Minibinder design against a Paracoccaceae bacterium sulfurtransferase

A methionine on one of the target's loops marked this site, with aromatic side chains and arginines nearby. The target was a sulfurtransferase from Paracoccaceae bacterium, and the binder was a helical minibinder of 69 residues. All structures and binding effects here were computed, and none were measured.

Target sequence: MKDQETQNGIDEIDPDRVYETLVSCKNSFLVDVRSYAEWNFVGVPYSLDMHNEVIFCEWASFPEMKKNPEFLENVLRKVSLHKAKNIFFLCRSGARSLQAALEVKNLIQHSHEEFDDICCVNVRYGFEGDLSDSFKRGTLNGWKYSNLPWKQL

Starting binder sequence: MKIDIEGLRKLSLKEQIDFGLFALDYATGGDFDKYAELRKRADDILNNSDDPAEQERAIDELIEKLESL

The predicted pose of the binder on its target:
């Protein structure tokens, strides 16, 4: 869809800059919106140096690949809005997390407008990044490529 | 693999491609040599195309492959 609004008002920030903010700013939260299958199959972001633990809220189910109708409620239950200045959304490559960031931003603007200064931000390239010419992920961009902390479950 | 087409259509076209690529990784046990050209074609469209027709073709190809596995 083409419109006059740029990226729906959601900034995209590279993983290493996101991580720097998560470490330096206590009011920054990371929401991983991948499916449970992805967390177990690929691994998850993880760091003892971040102020807040990674929040895990599925945007879409696997293997059904179906939008999770409880996504927004789950985010609001886990993110303390009055403690938040930045909410970063992470998925595999950035596609789902862009939509997730937009939905949360819209919810805040319409139903929690006292917090409308919270920045909802997409983590560019996501956790795994782009597929290389050698058919591998994690070798061009993304959280893993940036040597940011993560673990297998 | 069984795909819920009605549910999938509620996602944007790029989300469908991206999630479909993960589904293919999962279905092949991470053996990325399998269907490598399909993977690369779909990933290139995901990253470089805003043409809905190209995006829909990639999605259809991914779904057809996934349902065959």

At the start, the binder's helix 2 lay against target F41, F62, M65, R92 and R96, while helix 3 met the target loop from D130 to R137. Each step mutated the best design so far, called the reference, and was compared with it. Mutations always refer to the binder.

Step 1. Under F19R, the predicted interface became far weaker. Binder F19, in helix 2, had rested against target S35, A60, S61, F62, M65 and R96, and the mutant could not be placed reliably. A positive charge probably suited neither the nonpolar surface nor the neighbouring R96. The starting design remained the reference.

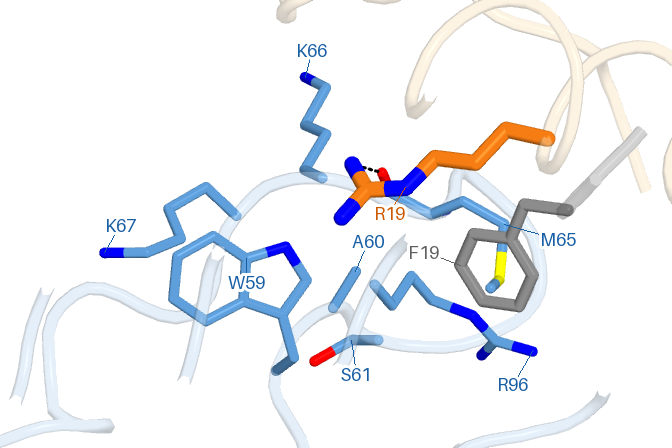
F19R near target A60, M65 and R96, with the old side chain in gray, the new one in orange and target residues in blue. Here and below, any dashes link polar atoms that lie close in one sampled model; the text counts only contacts that most of the models share.

Step 2. After A23M, modelled binding moved downward. In helix 2, alanine had only grazed target F62 and M65, whereas methionine lay against both and P63. However, binder F19 lost target F62, and binder K40 lost its hydrogen bond to target L131. The extra bulk may have displaced the binder, and it was not kept.

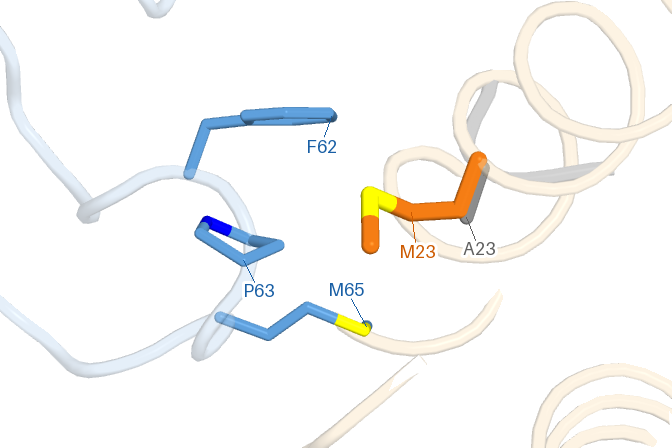
A23M beside target F62, P63 and M65.

Step 3. For predicted binding, F22I was highly detrimental and was dropped. The ring of binder F22, in helix 2, had sat among target A37, E38, F41, F62 and R92. No dependable complex emerged with isoleucine, which suggested that a shorter, branched side chain could not fill this space.

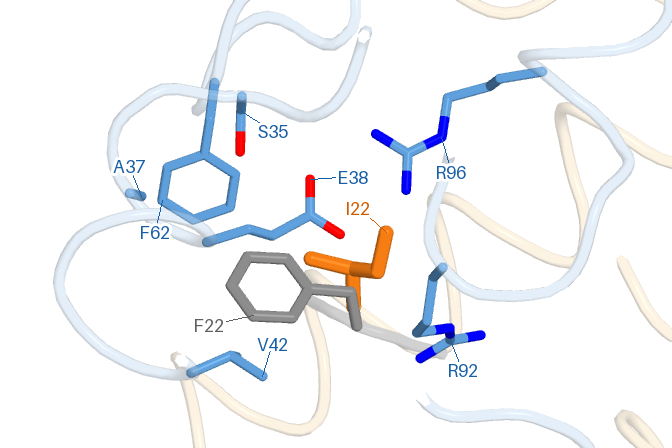
F22I among target A37, E38, F62 and R92.

Step 4. L11P fell far short of the reference in the prediction and was discarded. Binder L11, in the loop before helix 2, had touched target K67, and the mutant's placement was uncertain. Proline restricts the backbone and may have distorted this loop.

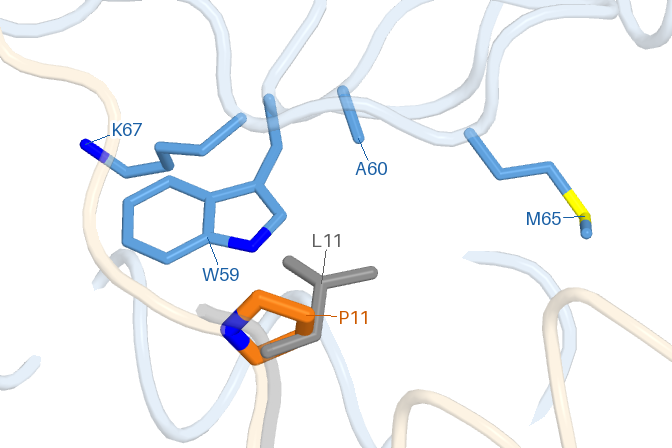
L11P laid onto the earlier design's pose, near target W59, M65 and K67.

Step 5. Once D43L was introduced, the modelled interaction weakened sharply. Binder D43, in helix 3, had formed a salt bridge with target R137 and a hydrogen bond to the backbone of target L131. Leucine could make neither and gave no reliable pose. These bonds apparently outweighed any repulsion from nearby target D130, and the aspartate stayed.

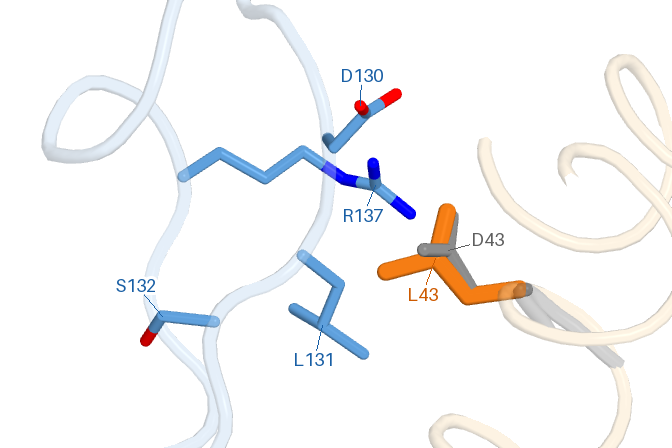
D43L laid onto the earlier design's pose, near target D130, L131 and R137.

Step 6. With D25Q, the computed interface became much weaker. Binder D25, in helix 2, had formed a salt bridge with target R92, and the neutral amide left the binder without a convincing position. Negative charge seemed to matter beside the target's arginines, so the reference was unchanged.

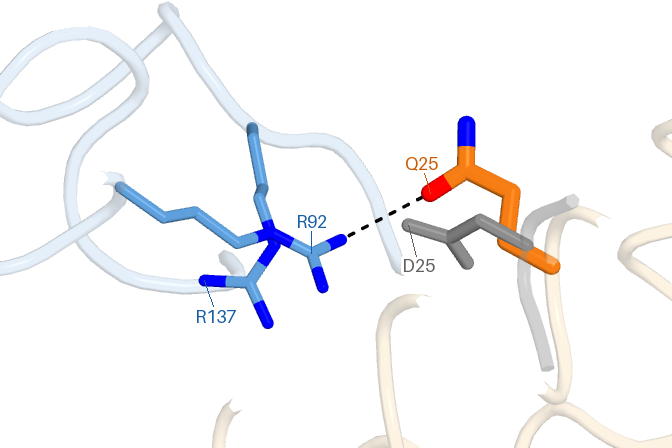
D25Q near target R92 and R137.

Step 7. After K14E, F22N, F32I and D43A together, predicted binding dropped steeply, and no trustworthy complex formed. Binder K14 and F32 had only brushed target A95 and F135, respectively. Losing the F22 ring and the D43 carboxylate was the likelier cause, given steps 3 and 5, but the effects could not be separated. None of the mutations was kept.

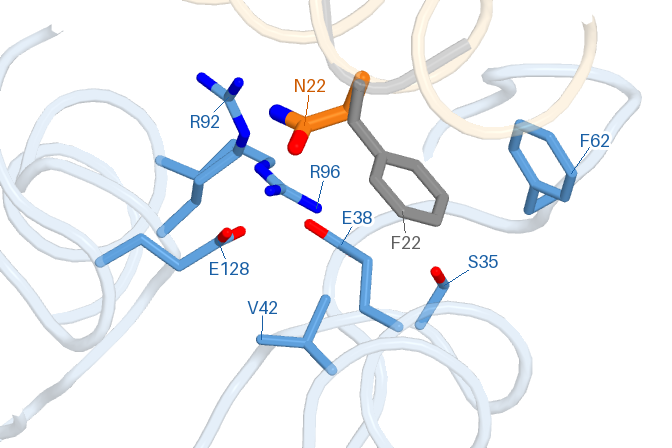
F22N laid onto the earlier design's pose, near target E38, F62 and R92.

Step 8. L11F was beneficial for modelled binding. Leucine had reached only target K67, while phenylalanine also lay against A60, M65 and K66. The broad ring probably covered more of this loop's nonpolar surface, which includes the carbon chains of the lysines. This design became the reference.

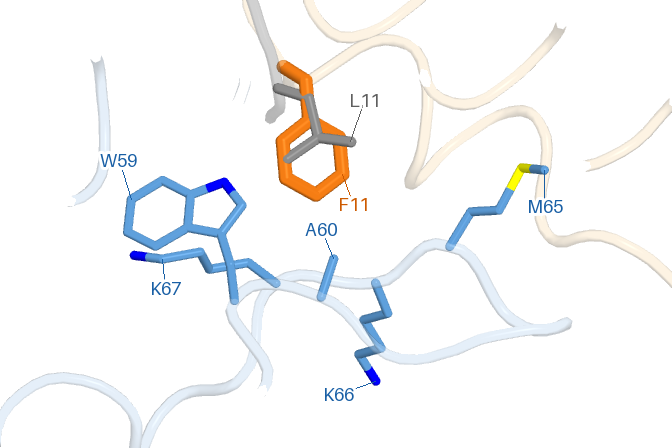
L11F against target A60, M65, K66 and K67.

Step 9. D25E outperformed the reference in the prediction and was carried forward. The longer acid traded a salt bridge with target R92 for one with R137, while staying near the like charge of target E128. Binder R39 also gained contact with target L131. Together with step 6, this suggested that the position favored a negative charge with some extra reach.

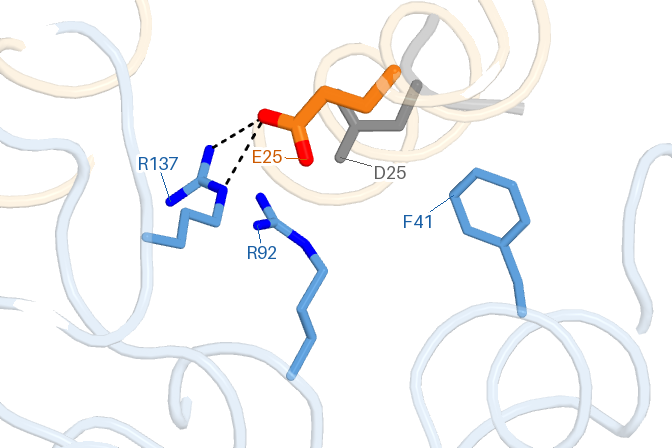
D25E near target R92 and R137.

Step 10. Once F22Y was introduced, the predicted interaction weakened greatly. Tyrosine still touched target E38, F62 and R92 but lost A37 and F41, and binder K40 no longer rested on target L131. The pocket probably could not accommodate a hydroxyl without shifting the ring. Phenylalanine was retained.

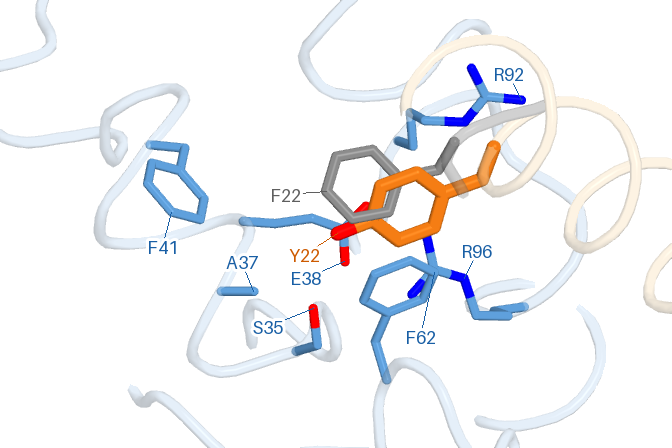
F22Y among target A37, E38, F41, F62 and R92.

Step 11. Under K10E and F19M, the modelled interface became stronger. In helix 1, binder K10 had made no lasting contact, and glutamate only skimmed target K67. Binder F19 had by then been lying on target F62, P63 and M65, whereas methionine lay on M65 and R96. Binder M1 gained target P63, and binder A23 lost target F62. A flexible nonpolar side chain or a better charge match near K67 could have helped, but neither was tested alone. Both mutations entered the reference.

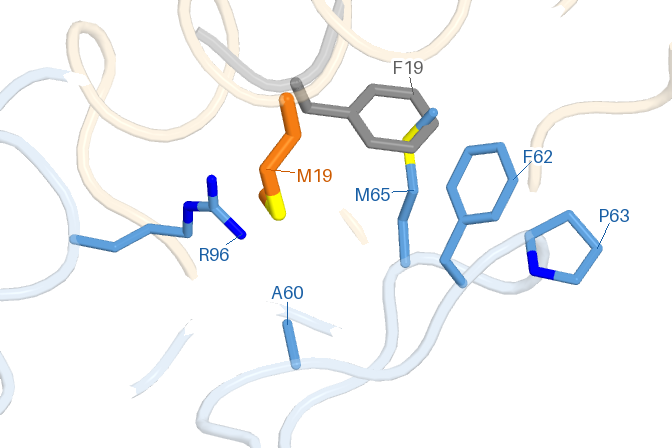
F19M near target F62, P63, M65 and R96.

Step 12. After F32L, computed binding moved neither clearly up nor down. In the loop before helix 3, leucine settled against target F135, which phenylalanine had hardly reached. Binder D18 meanwhile lost a backbone hydrogen bond with target R92, perhaps offsetting the gain. The reference stayed as it was.

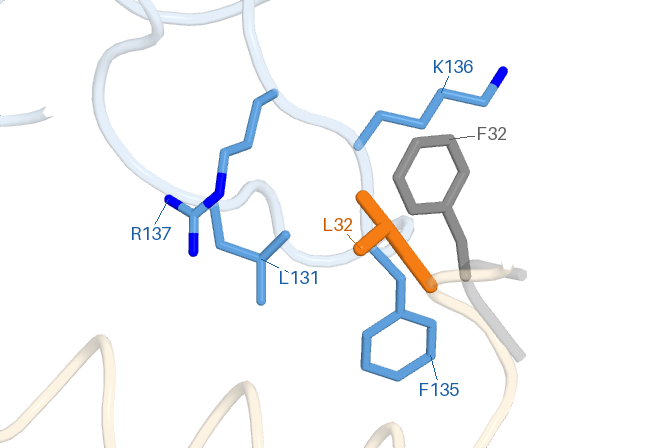
F32L beside target L131 and F135.

Step 13. The combination of G7A, G20L, F32L and A36G was beneficial for predicted binding. Binder A7, in helix 1, met target K66, and binder L20, in helix 2, met target M65, where the glycines had offered little or no contact. In helix 3, position 36 largely let go of target F135, while binder L32 and E37 came to rest on it. F32L alone had been neutral, so the gain probably involved the other mutations, plausibly through added nonpolar contact and steadier helices at positions 7 and 20. All four were carried forward.

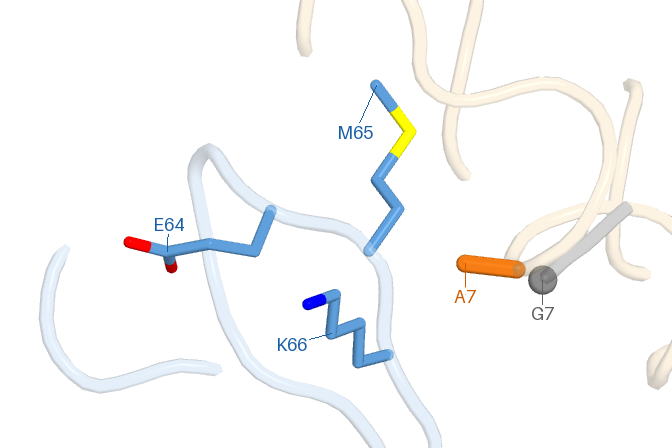
G7A near target E64, M65 and K66.

Step 14. L20V, L21M, Y26F and L32V together underperformed the reference by a wide predicted margin, with no reliable placement. Binder L20 had covered target M65, Y26 had lain on target F41 and F62, and L32 on target F135. Binder L21 had only grazed target R92 and R137. The shorter valines may have failed to reach their partners, but no single mutation could be blamed. The set was discarded.

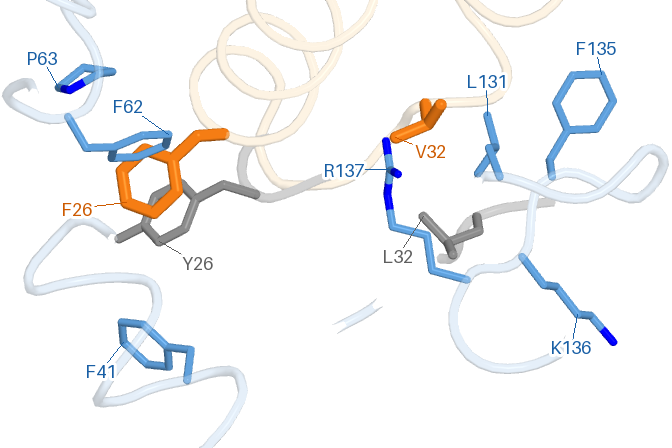
Y26F and L32V with target F41, F62 and F135.

Step 15. Once E15S and D33P were introduced, the modelled interaction weakened. In helix 2, binder E15 had hydrogen-bonded to target W59 and lain against R96 and Q99. Serine instead bonded to target Q99 and the A95 backbone, and binder S12 also bonded to Q99. At loop position 33, proline lost a faint contact with target S134, and binder E37 lost target F135. The new hydrogen bonds apparently did not make up for the lost glutamate or a stiffer loop, and neither mutation was kept.

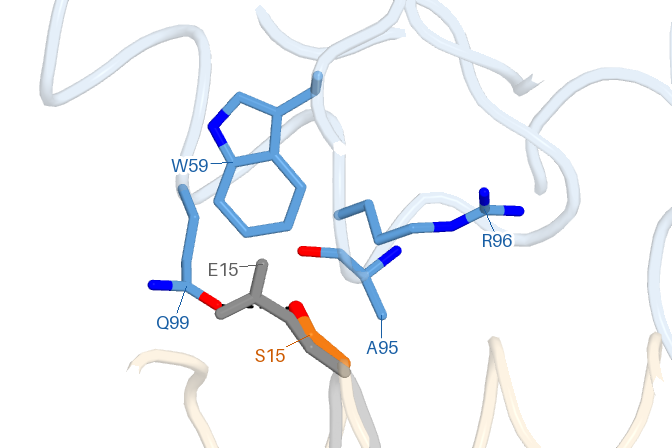
E15S near target W59, A95, R96 and Q99.

Step 16. With F11L and F22L, the predicted interface became weaker. Position 11 gave up target W59, A60, M65 and K66, keeping only K67. Position 22 lost target A37 and F41, although it gained R92, and binder D18 lost its hydrogen bond to target S93. Both rings probably covered surface that leucine could not, in line with steps 3 and 8, and both stayed.

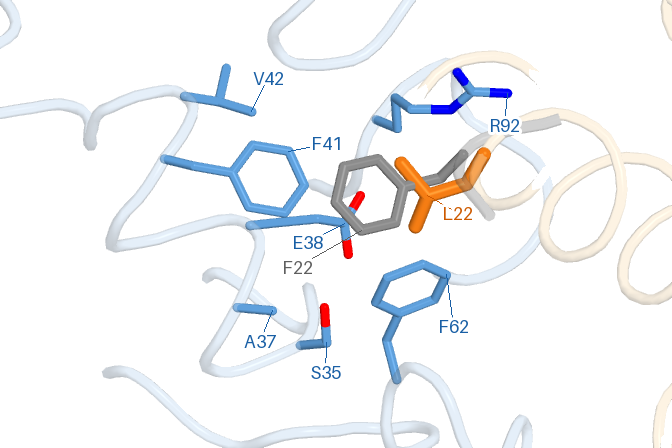
F22L among target A37, E38, F41, F62 and R92.

Step 17. After D33E and K40R, modelled binding stayed about level. Position 33 lost its marginal contacts with target S134 and F135. In helix 3, binder K40 had formed a salt bridge with target D133 and a hydrogen bond to the L131 backbone, whereas arginine merely touched F135. The contacts did not explain why this cost so little. The reference was unchanged.

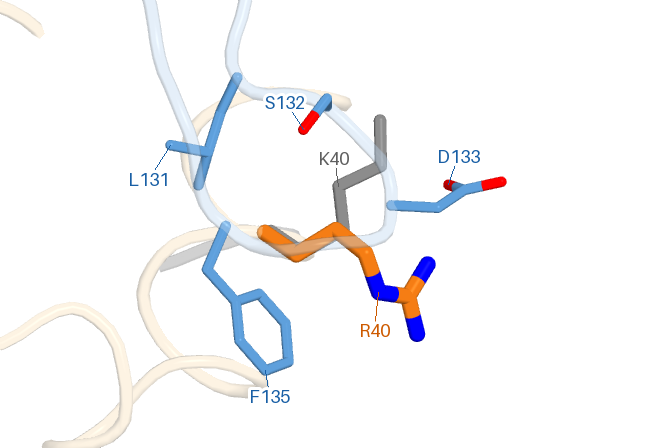
K40R near target L131, D133 and F135.

The best design came from step 13 and carried G7A, K10E, L11F, F19M, G20L, D25E, F32L and A36G. It was predicted to bind far better than the start, with a confidently modelled interface.

Final binder sequence: MKIDIEALREFSLKEQIDMLLFALEYATGGDLDKYGELRKRADDILNNSDDPAEQERAIDELIEKLESL

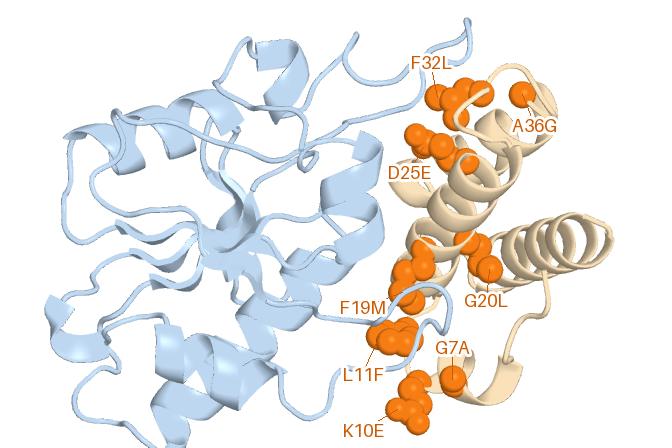
The whole final complex, with the target in pale blue, the binder in pale orange and side chains that differ from the start as orange spheres.

The predictions favored phenylalanine at binder position 22, among target A37, E38, F41 and F62, and another at position 11, across the target's W59 to K67 stretch. The best design also surrounded target M65 with nonpolar L8, M19 and L20, and laid Y26 on target F41 and F62, although these residues' individual contributions were not established.

Acids were favored near the target's arginines. Binder D43 paired with target R137, and binder D18, which was never mutated, paired with target R92 and R96. Glutamate was preferred at position 25, even though its salt bridge was absent from the final model. Binder E15 held a hydrogen bond to target W59, while positions 32, 33 and 40 tolerated conservative changes.

The predictions argued against arginine at 19, proline at 11, methionine at 23, neutral replacements at 25 or 43, and every tested substitute for F22, even tyrosine.